Scientist: The target is a TonB C-terminal domain-containing protein from a Rikenellaceae bacterium.

Target sequence: MYVYQRYPREAVRDGIQGRVLVDFVIDTKGKVSEVKVSKGVDELLDAEAVRVISSSPDWKPAMMGGKKVKCAMSVYVDFKLEKRK

Starting binder: SNFFFPFFNGFKGKAFPLGGKGGGISKEMAREARKELRKYKKEVRRLVRYLRRKLKKDPKAQPEVQKELIQFVFKNDLSFNAHLYLQYLVNNQ

Backbone model:
């Protein structure tokens, strides 16, 4: 169960890098939902960040007071170009 | 072992029940997590200690730390409560 971040080739060509902040929700069924970029870098990097987060497997849902609850989350997805020297 | 689980790469997230205000895990969610994790007490203690040391030595290790936490949670069929609580234990010193 592995999802690999891919660096868009056009972003590599153009030297575009940065950290994409992605907001999402873990719903009462444990599914990742409501995925959106809250702080973007570039259309290509933002789209890849959303794809990766949206590919999450289902979680066992969060419980509070004996009830399944939704949780809001934010994570960074990093895109850095490495130098070969 | 070079696969990448990137959606927690560089994790600096907050988790809230919807309708609440504030950061971190609620007391009720933490209580549920502690109940669930009780049977993994020694494993959790070792994991948290190890991951805290890794972050102290190299804060840039956060993506690997997140991967290990997620792997532990899925391996043991633990709830999202447990995930949040383990995040709290590892990252809040």
């Amino acid at each position: 169960m592995y999802v690999y971040q891919r660096y868009p080739r056009e972003a590599v060509r153009d030297g575009i890098q940065g950290r994409v902040l992605v907001d999402f929700v873990i719903d009462t069924k444990g599914k990742v939902s409501e995925v959106k970029v809250s702080k973007g870098v570039d259309e290509l990097l933002d789209a890849e960040a959303v794809r990766v987060i949206s590919s999450s497997p289902d979680w066992k849902p969060a419980m509070m007071g004996g009830k399944k609850v939704k949780c809001a989350m934010s994570v960074y997805v990093d895109f850095k170009l490495e130098k070969r020297k | 072992s070079n696969f990448f689980f990137p959606f927690f790469n560089g994790f600096k997230g907050k988790a809230f029940p919807l309708g609440g205000k504030g950061g971190g895990i609620s007391k009720e969610m933490a209580r549920e997590a502690r109940k669930e994790l009780r049977k993994y007490k020694k494993e959790v203690r070792r994991l948290v200690r190890y991951l805290r040391r890794k972050l102290k030595k190299d804060p840039k290790a956060q993506p690997e730390v997140q991967k290990e936490l997620i792997q532990f949670v899925f391996k043991n069929d633990l709830s999202f409560n447990a995930h949040l609580y383990l995040q709290y234990l590892v990252n809040n010193q």

All structures and outcomes here are computed predictions, with no measured affinities behind them.

What happens in the first step, E36M/N81Y on the binder?

Colleague: It is a large predicted loss. In the starting binder, E36 forms a salt bridge with target K60, while N81 rests against target A62 and M63 and hydrogen-bonds to the M63 backbone. Methionine has no charge, and tyrosine may be too bulky for asparagine's place. The variant cannot be placed reliably on the target, and either replacement could be responsible. The starting binder remains the parent sequence.

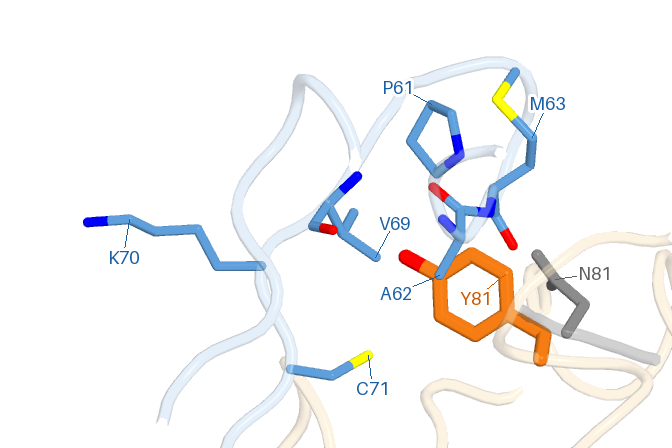
N81Y laid onto the earlier pose, with the old side chain gray, the new one orange and target residues, including A62 and M63, blue. The close-ups each come from a single predicted structure, whose polar contacts are dashed; some don't hold up in repeat predictions, and the text doesn't count them.

Scientist: What about E28L/S79G?

Colleague: The calculation disfavors it. Leucine keeps E28's contact with target M64, but glycine gives up most of S79's contact with target K60. The binder shifts, and its D77 gains a salt bridge to that lysine. Lost packing or a looser loop may outweigh this, though the two replacements cannot be separated.

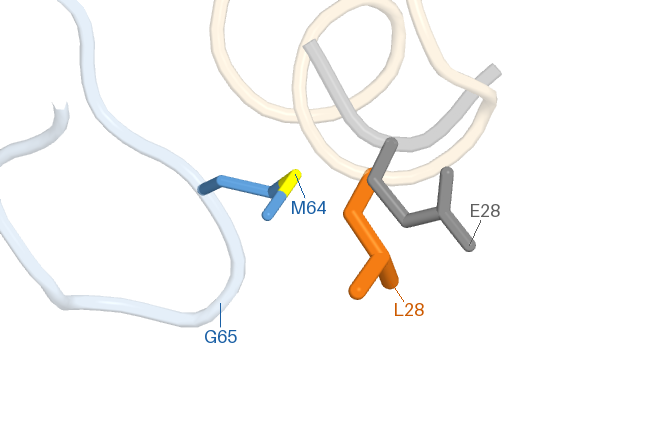
E28L with target M64 and G65.

Scientist: And F80P, in the binder's fourth helix?

Colleague: This variant is predicted to bind more tightly and becomes the parent sequence. F80 lies against target I26, W59, A62, C71 and M73, with a backbone hydrogen bond to target K60. Proline, which has no backbone NH, loses that bond and the M73 contact, but keeps the rest and adds target P61.

The binder also moves. Its E32 now hydrogen-bonds to the target G66 backbone, its own K60 makes a backbone hydrogen bond with target R19, and its P63 settles against that arginine, while S79 leaves target K60. The benefit probably comes from this new seating.

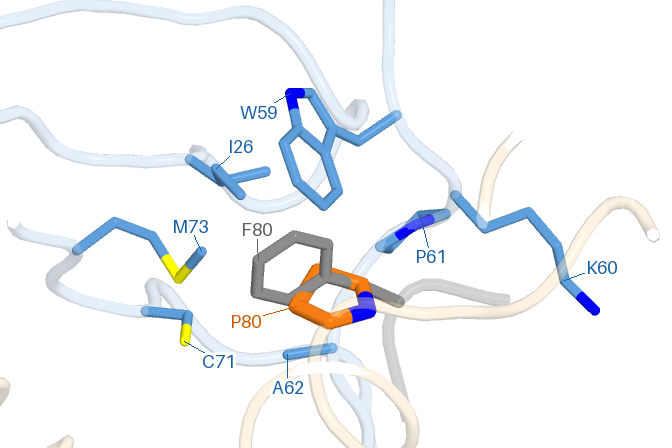
F80P among target I26, W59, K60, P61, A62, C71 and M73.

Scientist: How does Y40H fare?

Colleague: It is predicted to diminish binding. Neither residue at this binder loop position touches the target consistently. The pose changes, but the contacts do not explain the loss.

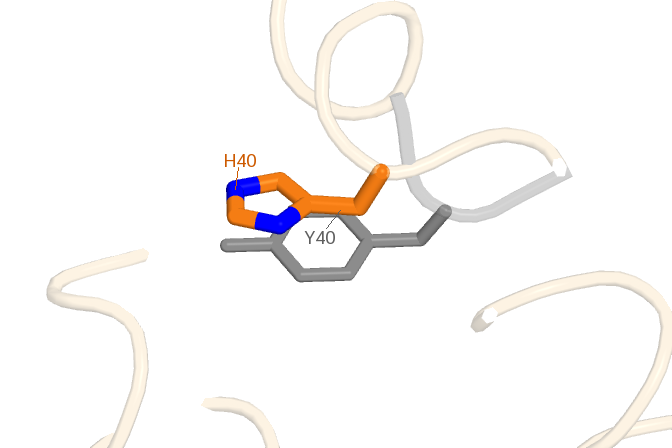
Y40H, with no target residue near enough to draw.

Scientist: What does K12Y/E28P do?

Colleague: The prediction is essentially unchanged, so the parent sequence stays. Tyrosine reaches target A72, whereas K12 has no regular partner, and proline at 28 still meets target M64. Meanwhile, binder H83 leaves target W59 as the pose adjusts, so the changes may cancel.

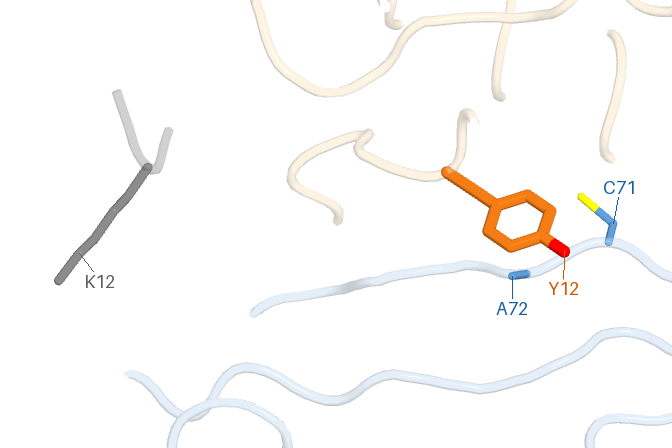
K12Y near target C71 and A72, with the old binder laid onto the new pose.

Scientist: And K12Q alone?

Colleague: That is a predicted loss. Neither lysine nor glutamine holds a target contact. The replacement removes a positive charge and the binder moves, but no particular interaction accounts for the result.

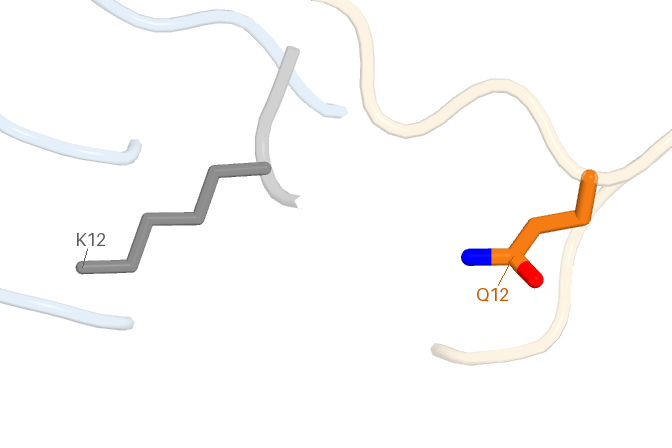
K12Q, with the old binder laid onto the new pose and no target residue close enough to show.

Scientist: What comes of G19F?

Colleague: The calculation has no clear preference, and glycine stays. Although the pose shifts, phenylalanine finds no lasting contact from this binder loop, just as glycine has none. A large hydrophobic group presumably offers little unless it has somewhere to be buried.

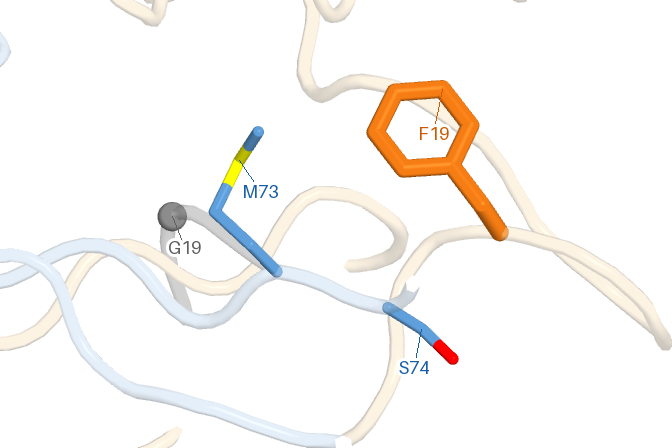
G19F with target M73 and S74, the old binder laid onto the new pose.

Scientist: The next step is F5N/K60D on the binder. How does it compare?

Colleague: It is favored by the calculation, and both replacements enter the parent sequence. F5 has no stable contact, and N5 only grazes target A72. Binder position 60 keeps its backbone hydrogen bond with target R19, while binder H83 loses target W59 in the shifted pose. Aspartate should suit a nearby arginine better than lysine does, and asparagine may suit a loose loop better than phenylalanine, but neither is tested alone.

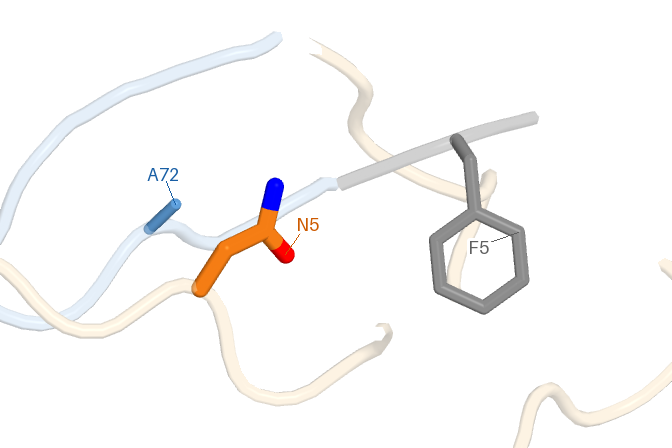
F5N near target A72, with the old binder laid onto the new pose.

Scientist: What about E28M/P63W?

Colleague: That design is predicted to bind more weakly. Methionine preserves position 28's contact with target M64. Binder P63, in the third helix, fits against target R19, Y76 and D78, whereas tryptophan retains only D78 as the binder moves. The large ring may fit this site poorly, although E28M could contribute too.

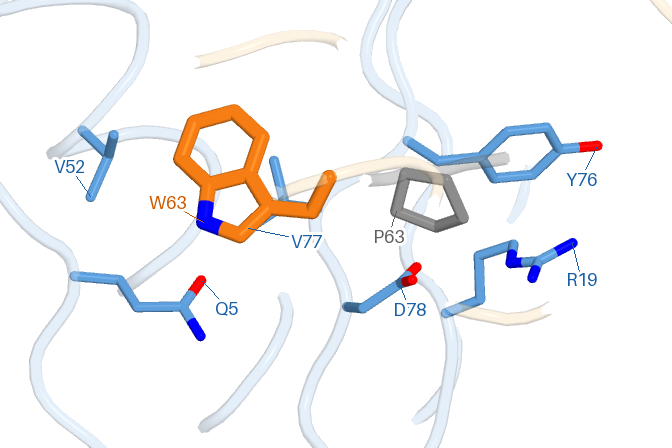
P63W with target residues including R19, Y76 and D78.

Scientist: How does L84M turn out?

Colleague: It is disfavored by the calculation. L84, in the binder's fourth helix, touches target M73, and methionine reaches both C71 and M73. Binder F8 also picks up target V75, but in the altered pose binder Q66 loses its hydrogen bond to the target Y76 backbone. The added packing may not repay that bond or the cost of ordering a more flexible side chain.

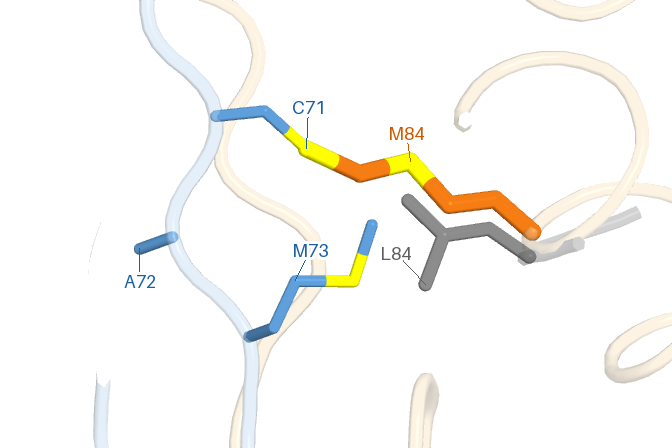
L84M beside target C71, A72 and M73.

Scientist: And L84A at the same position?

Colleague: Alanine also brings a predicted loss. It no longer reaches target M73, the pose changes, and binder E32 loses its hydrogen bond to the target G66 backbone. Both alternatives thus come with a lost bond elsewhere, which suggests that leucine's shape helps seat the whole binder. L84 stays.

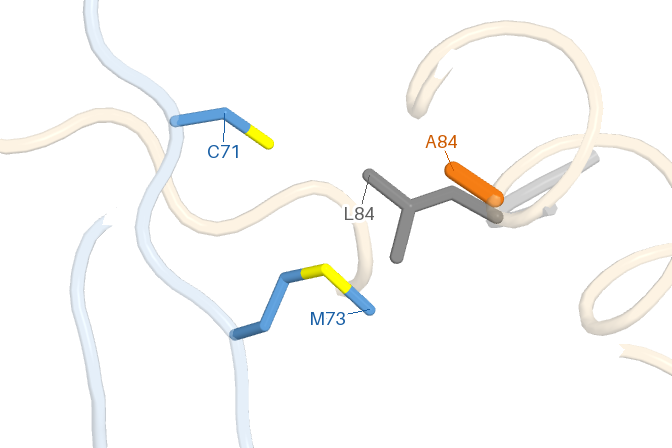
L84A with target C71 and M73.

Scientist: What is the result of P17I/Q71T?

Colleague: The pair is predicted to diminish binding. Neither proline nor isoleucine at 17 makes a consistent contact here. Q71 has none either, and threonine merely brushes target Y2. The binder shifts and its F74 comes away from target P57, so the harm may be indirect, from either replacement.

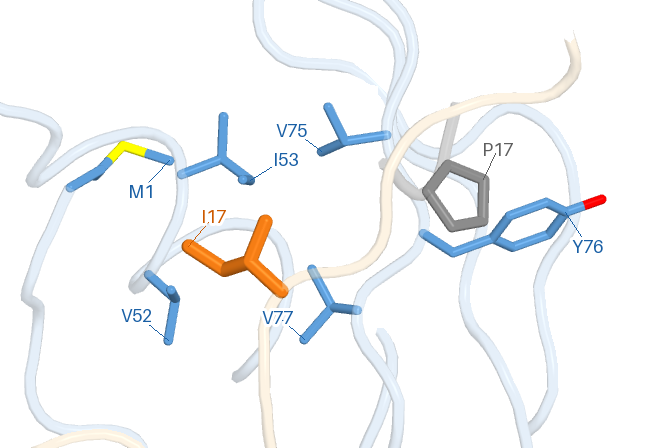
P17I with target residues including V52, V75 and Y76, the old binder laid onto the new pose.

Scientist: What happens with F74K?

Colleague: Weaker binding is predicted. From the binder's third helix, F74 lies against target P57 and W59. Lysine still touches W59 and adds hydrogen bonds to the backbone of target P57 and D58. Those bonds apparently do not make up for an aromatic ring against proline and tryptophan, perhaps because partly burying a charge is costly.

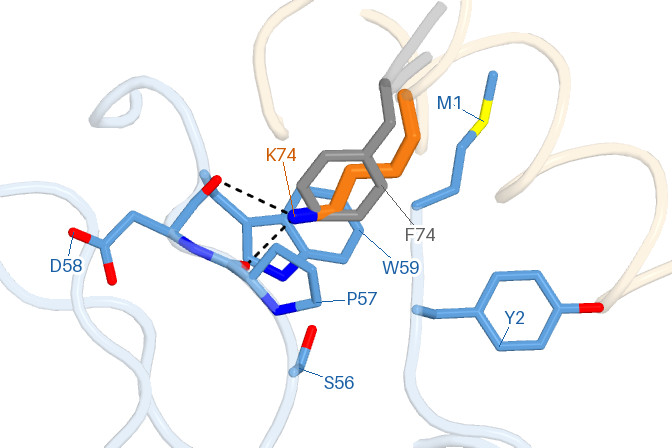
F74K with target residues including P57, D58 and W59.

Scientist: And F16V?

Colleague: Predicted binding stays about level, and the replacement is not kept. Neither side chain engages the target steadily from this loop. Binder Q62 gains a contact with target Y76, with no evident benefit.

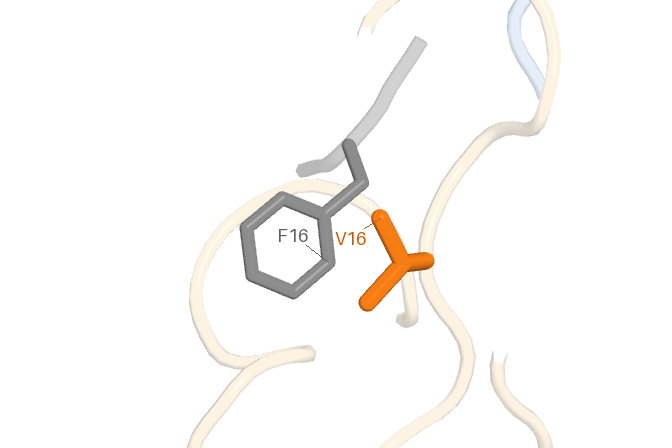
F16V, with the old binder laid onto the new pose and no target residue within drawing range.

Scientist: How about H83F?

Colleague: It is predicted to boost binding and joins the parent sequence. Both rings, in the binder's fourth helix, rest on target M73, but phenylalanine is less polar and plausibly a better partner for methionine. The pose also moves, bringing binder E64 near the like charge of target D78. A salt bridge between E64 and target K80 may ease that repulsion.

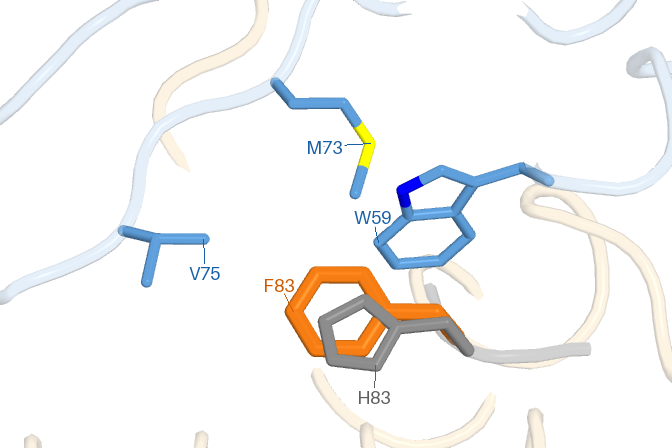
H83F with target W59, M73 and V75.

Scientist: What does P80F do in this background?

Colleague: The calculation strongly disfavors it, so proline stays. Phenylalanine keeps proline's contacts with target I26, W59 and A62, and regains C71, M73 and the backbone hydrogen bond with target K60. Binder S79 and F83 also pick up target K60 and W59, respectively. Yet the binder shifts, its E32 loses target G66, and its D60 and P63 both lose target R19. These are the links that appear with F80P, which supports the idea that they matter more than extra packing around position 80.

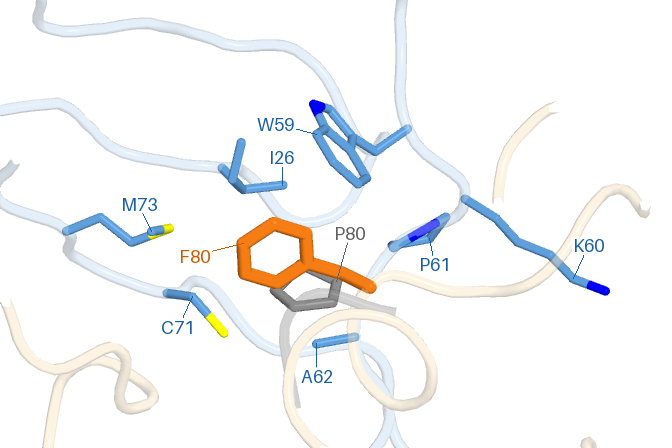
P80F among target I26, W59, K60, P61, A62, C71 and M73.

Scientist: Which design is best overall?

Colleague: The one carrying F5N/K60D/F80P/H83F, a large predicted gain over the start.

Final binder: SNFFNPFFNGFKGKAFPLGGKGGGISKEMAREARKELRKYKKEVRRLVRYLRRKLKKDPDAQPEVQKELIQFVFKNDLSPNAFLYLQYLVNNQ

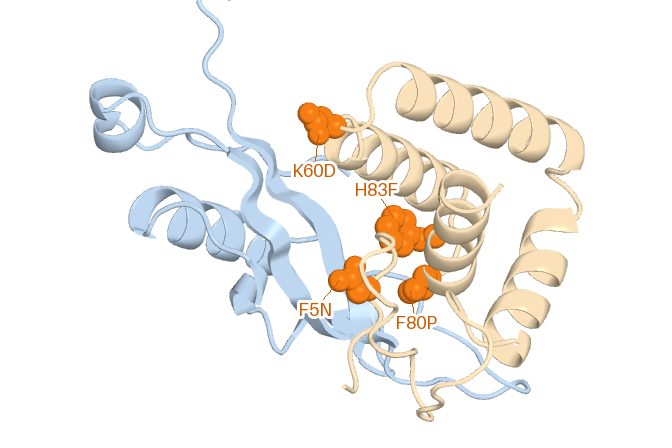
The whole final complex, with the target pale blue, the binder pale orange and side chains that differ from the start as orange spheres.

Scientist: So what does this target want from a binder?

Colleague: The predictions favor well-fitted nonpolar side chains around target W59 and M73. Binder I70, V73, aromatic F74 and compact P80 cover W59, while F83 and L84 meet M73. Single replacements support the choices at 74, 80, 83 and 84.

Polar contacts surround that core in the favored model. Binder E36 pairs with target K60, and binder N81, E32 and Q66 hydrogen-bond to the target backbone at M63, at G65 and G66, and at S74 and Y76, respectively. Binder D60 and P63 hold target R19. The case for these side chains is less direct, since none is changed alone.

The predictions argue against lysine at binder position 74, phenylalanine at 80, methionine or alanine at 84, and giving up E36 and N81 together. They also caution against adding local contacts at the expense of the pose that reaches both target R19 and the loop at G66.